# Fitting a Nanobody to a Mixed Acidic and Hydrophobic Surface

How can one binder cover exposed hydrophobic groups while accommodating the carboxylates and hydroxyls beside them? Burying the former is usually favourable, whereas the latter need partners to replace the water they lose. A nanobody meets this problem on the pole remodelling regulatory diguanylate cyclase from Methanosarcinaceae.

Target sequence: MTERNLDLEILKLIEEHPEISDSVIADNLSVPEELVKARITSFQDTREKILIADDDPEALTSLSKVLEAENYSLAGASDGFTALEAVKSQRPDLVLLDLKLPGIDGFEVCKKLKSDPLCRHVPVMLLSSKDEPGVRIEGFETGAEDFIVKPVNPLELKTRIRMILRRNWA

Starting nanobody: QVQLVESGGGLVQAGGSLRLSCVVSGSISIHNRMGWYRQAPGKQRELVAAIFSGGTTGYVDSVKGRFTISKDNAKKTVYLQMNSLKPEDTADYFCNLNDMERVLGQVWGQGTQVTVSS

All structures here are predicted, and the binding verdicts are computed from them rather than measured. Numbering is sequential along each chain, not an antibody scheme. Each round modifies the incumbent, the best design so far.

## Round 1

Q: Binder I30, in CDR1, has no stable contact with the target. How would you characterise the effect of I30→T on binding?

A: Favourable: predicted binding improves, and T30 is kept. Threonine only grazes target L35, too little to explain the gain.

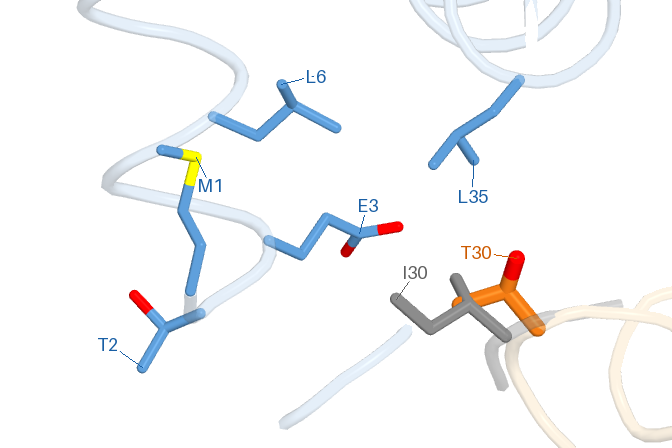
I30→T with target M1, T2, E3, L6 and L35, showing the old side chain in gray, the new in orange and target residues in blue. Only one of the repeated predictions is pictured each time, with dashes for its possible hydrogen bonds; only those that persist from model to model count as bonds in the text.

## Round 2

Q: Binder G54, in CDR2, also lacks a lasting contact. Does G54→D give better affinity than the incumbent has?

A: Yes, better predicted affinity, so D54 carries forward. The aspartate lies near target E85, where like charges should repel; the contacts do not account for this result.

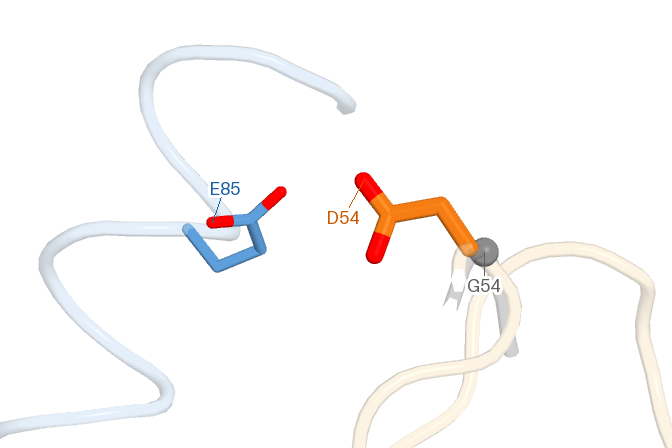
G54→D with target E85.

## Round 3

Q: Binder G58, in CDR2, brushes target F81. Does G58→Y hurt or help binding?

A: It hurts greatly in the prediction, and G58 stays. Tyrosine packs against target F81 and binder N98 gains target T82, but binder A50 loses target F81, binder L47 loses target P102, and binder Q106 loses its hydrogen bond to target S78. The added bulk probably disturbs the surrounding fit.

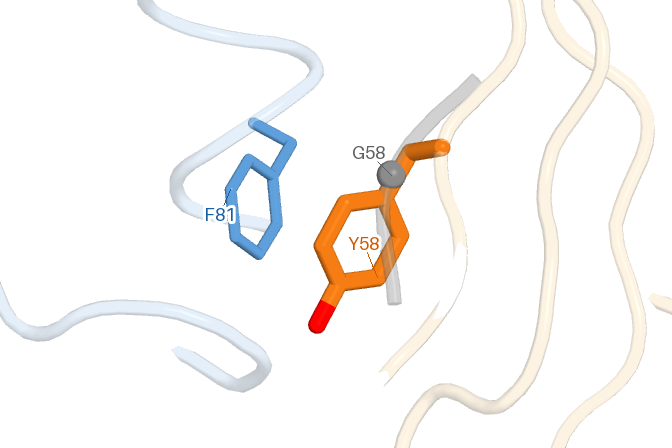
G58→Y with target F81.

## Round 4

Q: Binder N32, in CDR1, makes no consistent target contact. Does N32→S render the nanobody less effective at binding?

A: No, it is modelled as more effective, and S32 is kept. Serine has no regular partner either, but binder H31 trades packing against target S89 for a hydrogen bond to target Q90, while binder Y37 loses target P102. The benefit may come indirectly, through loop shape.

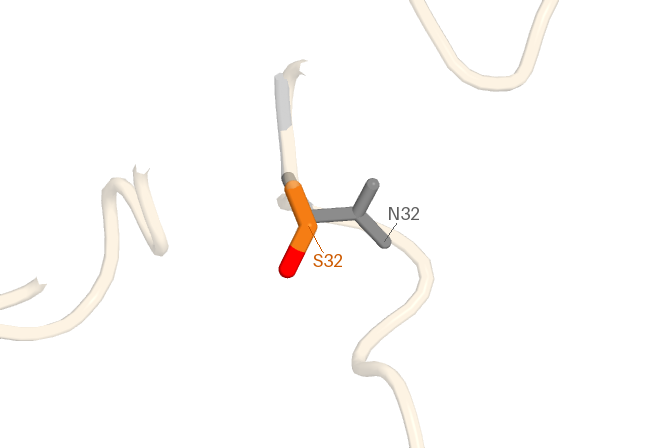
N32→S, with no target residue near enough to draw.

## Round 5

Q: In CDR3, binder N98 hydrogen-bonds to the backbone and side chain of target S78, while binder E101 skims target L74 and Q90. In which direction does N98→D/E101→R push binding?

A: Downward, by prediction, so the incumbent stands. D98 keeps both hydrogen bonds but brings negative charge near target D79; R101 only grazes target L74, A75 and Q90. Repulsion is a plausible cause, though this round cannot separate the substitutions.

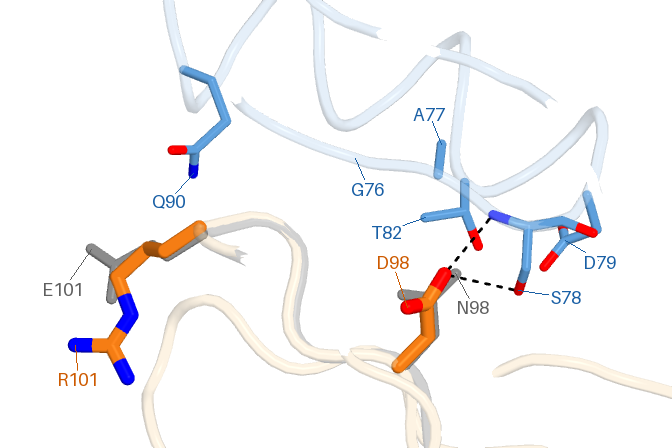
N98→D/E101→R with target S78, D79, T82 and Q90.

## Round 6

Q: Binder H31 hydrogen-bonds to target Q90, and binder N98 to target S78. Is the H31→L/N98→S variant worth pursuing for binding?

A: No, it is predicted to bind far worse and is dropped. L31 merely brushes target S89 and Q90, and S98 scarcely reaches target S78. Binder M100, V103 and Q106 lose packing against target Q90, S64 and S78, respectively. Removing hydrogen bonds from both loops probably loosens the interface, with neither substitution separately to blame on this evidence.

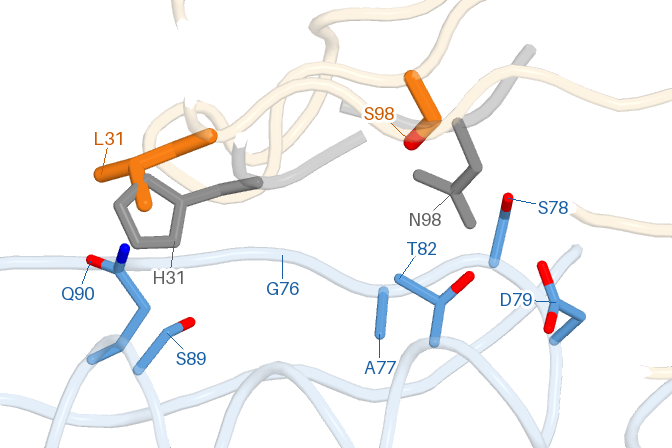
H31→L/N98→S with target S78, D79, S89 and Q90.

## Round 7

Q: Binder E101 lightly touches target L74 and Q90. How would you characterise the effect of E101→T?

A: Neutral: computed binding is essentially unaltered, and E101 stays. Threonine makes the same faint contacts, suggesting that the charge matters little. Binder Y37 gains target P102 and binder L104 gains target P57, without evident benefit.

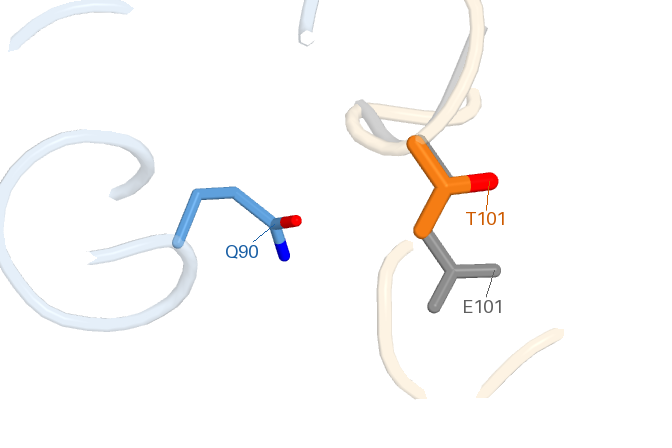
E101→T with target Q90.

## Round 8

Q: Binder E101 still skims target L74 and Q90. Does E101→F give better affinity than the incumbent has?

A: No, far poorer predicted affinity, and it is discarded. Phenylalanine rests against target Q90, while binder H31 and M100 lose their contacts with that residue and binder V103 loses target S64. The rigid ring may displace useful partners. New packing of binder Y37 and L47 against target P102 and G103, respectively, does not compensate.

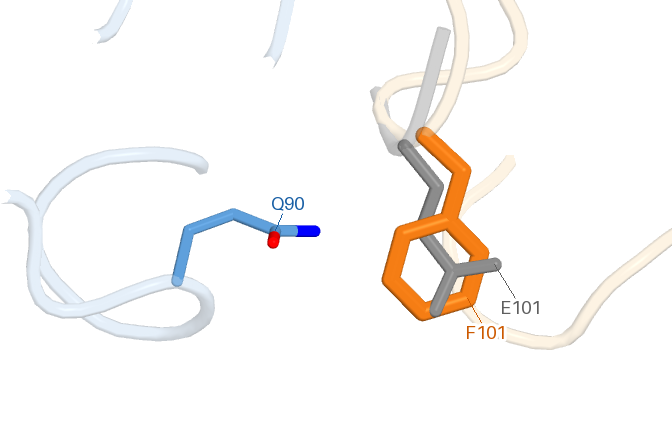
E101→F with target Q90.

## Round 9

Q: Binder L104, in CDR3, rests against target L60. Does L104→G hurt or help binding?

A: Neither, in the prediction, so L104 remains. Glycine hardly reaches target L60, which suggests that the leucine's packing is dispensable.

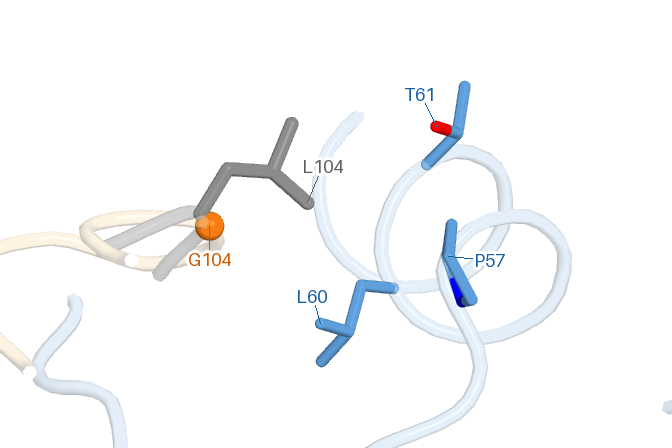
L104→G with target P57, L60 and T61.

## Round 10

Q: Binder R33, in CDR1, forms a salt bridge with target D79 and a hydrogen bond to target T82; binder N98 hydrogen-bonds to target S78. Does R33→G/N98→Q render the nanobody less effective at binding?

A: No, it is predicted to be more effective, and both substitutions join the incumbent. G33 has no stable contact. Q98 gives up the bond to the target S78 side chain but keeps the backbone one, packs against target S78 and T82, and hydrogen-bonds to target D79. Removing arginine may make room for the longer amide to take over its partners, but the credit belongs to the pair.

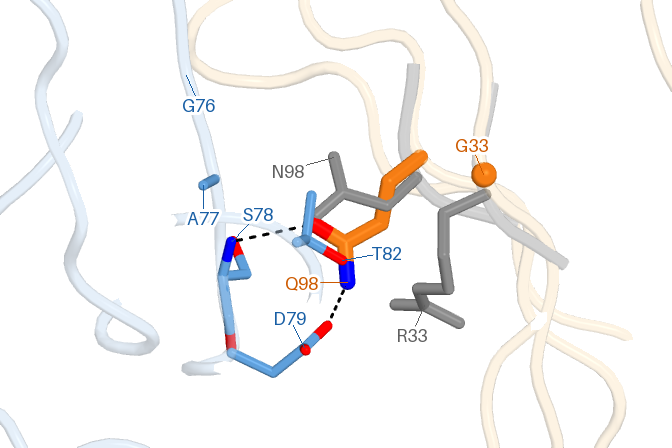
R33→G/N98→Q with target S78, D79 and T82.

## Round 11

Q: Binder T56, in CDR2, grazes target E85 and K88. In which direction does T56→N push binding?

A: Nowhere much; modelled binding stays put, and T56 is retained. Asparagine hydrogen-bonds to target E85, perhaps only repaying the cost of displacing water.

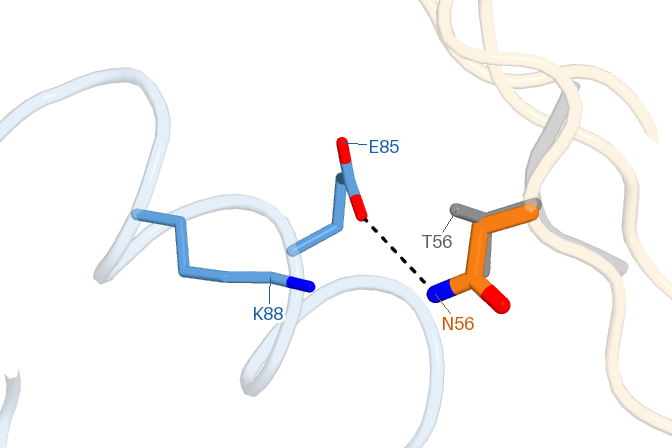
T56→N with target E85 and K88.

## Round 12

Q: Binder Y59, in CDR2, makes glancing contact with target F81. Is Y59→N worth pursuing?

A: Not for binding, which is predicted to be about unchanged; Y59 stays. Asparagine touches target F81 just as lightly, so the ring seems unnecessary for this interface.

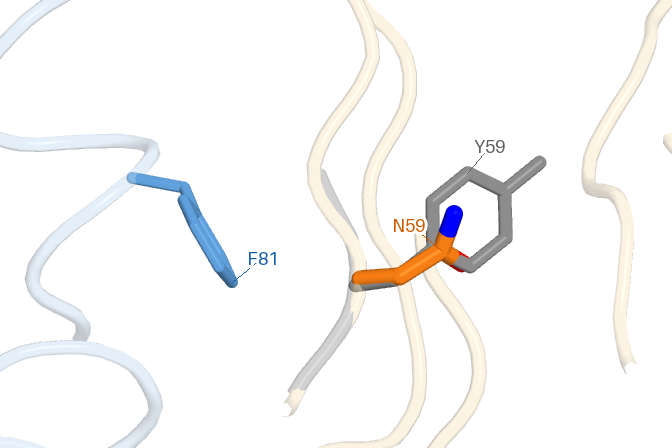
Y59→N with target F81.

## Round 13

Q: Binder Y59 still brushes target F81. How would you characterise the effect of Y59→F?

A: Neutral: expected binding is much the same, and the incumbent holds. Phenylalanine keeps the marginal contact, implying that the hydroxyl also contributes little.

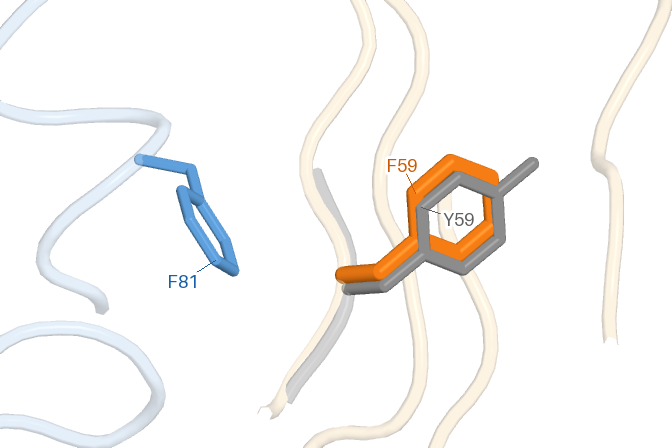
Y59→F with target F81.

## Round 14

Q: In CDR2, binder A50 packs against target F81, and binder F52 against target F81, T82 and E85. Does A50→P/F52→S give better affinity than the incumbent has?

A: No, poorer computed affinity, and neither is kept. P50 still meets target F81, but S52 retains only target E85. Binder S53 gains hydrogen bonds to that glutamate, and binder D54 no longer sits near it. Lost aromatic packing probably outweighs these gains, although proline could also strain the backbone.

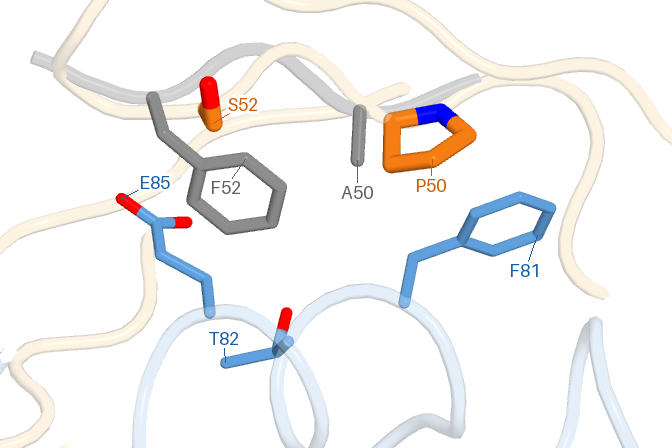
A50→P/F52→S with target F81, T82 and E85.

## Round 15

Q: Binder L104 lies against target L60. Does L104→I hurt or help binding?

A: Neither, as modelled, and L104 stays. Isoleucine packs against target T61 instead. Together with the glycine result, this suggests a tolerant position.

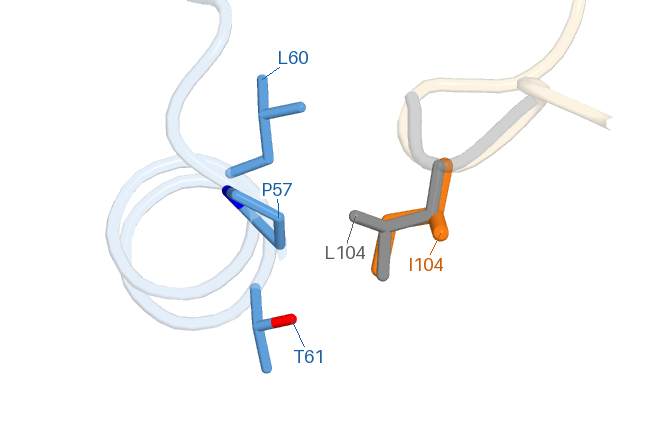
L104→I with target P57, L60 and T61.

## Round 16

Q: Binder E101 lightly touches target L74, A75 and Q90. Does E101→R render the nanobody less effective at binding?

A: No; it is predicted to be about equally effective, and E101 remains. Arginine makes the same slight contacts. This points to N98→D as the likelier liability in round 5, although the incumbent has since changed.

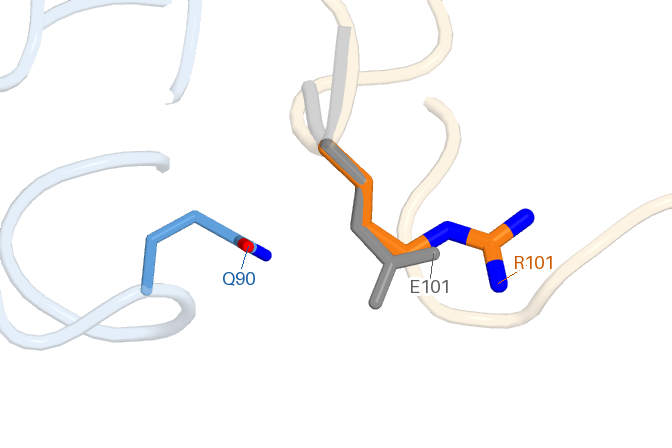
E101→R with target Q90.

## What this target wants

The best design comes from round 10 and carries I30→T/N32→S/R33→G/G54→D/N98→Q. It is predicted to bind far better than the start, with a confidently modelled interface.

Final nanobody: QVQLVESGGGLVQAGGSLRLSCVVSGSISTHSGMGWYRQAPGKQRELVAAIFSDGTTGYVDSVKGRFTISKDNAKKTVYLQMNSLKPEDTADYFCNLQDMERVLGQVWGQGTQVTVSS

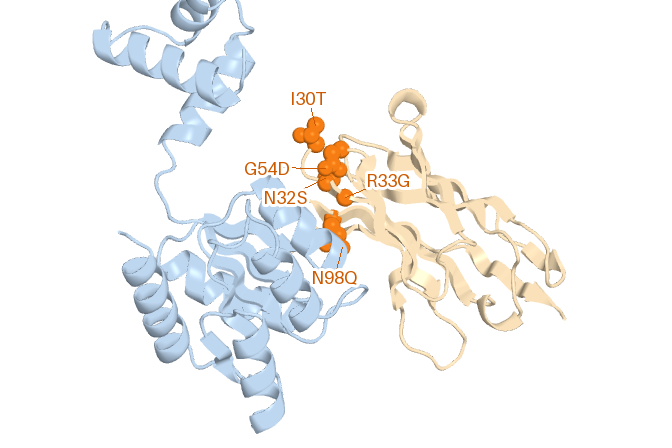
The final complex, with the target in pale blue, the binder in pale orange and side chains that differ from the start as orange spheres.

The predictions favour hydrophobic cover on both sides of a polar centre. Binder L47, A50 and aromatic F52 surround target F81, with binder Y37 and L47 against target P102. Binder V103 meets target I52, L60, S64 and L74. Binder M100 lies along target T82, E85, A86 and Q90 and makes a backbone hydrogen bond with target G76. Of these binder positions, only 50 and 52 are tested by substitution.

At target S78 and D79, the predictions favour a neutral amide at binder position 98, best as glutamine paired with G33. They also favour designs that keep the hydrogen bond from binder H31 to target Q90. Binder T30, S32 and D54 improve predicted binding for reasons their own contacts leave unclear, while positions 56, 59 and 104 tolerate the replacements tried.

The predictions disfavour tyrosine at binder position 58, phenylalanine at 101, probably an acid at 98, and the pairs H31→L/N98→S and A50→P/F52→S. A new contact appears to be worth little here if it costs the existing fit.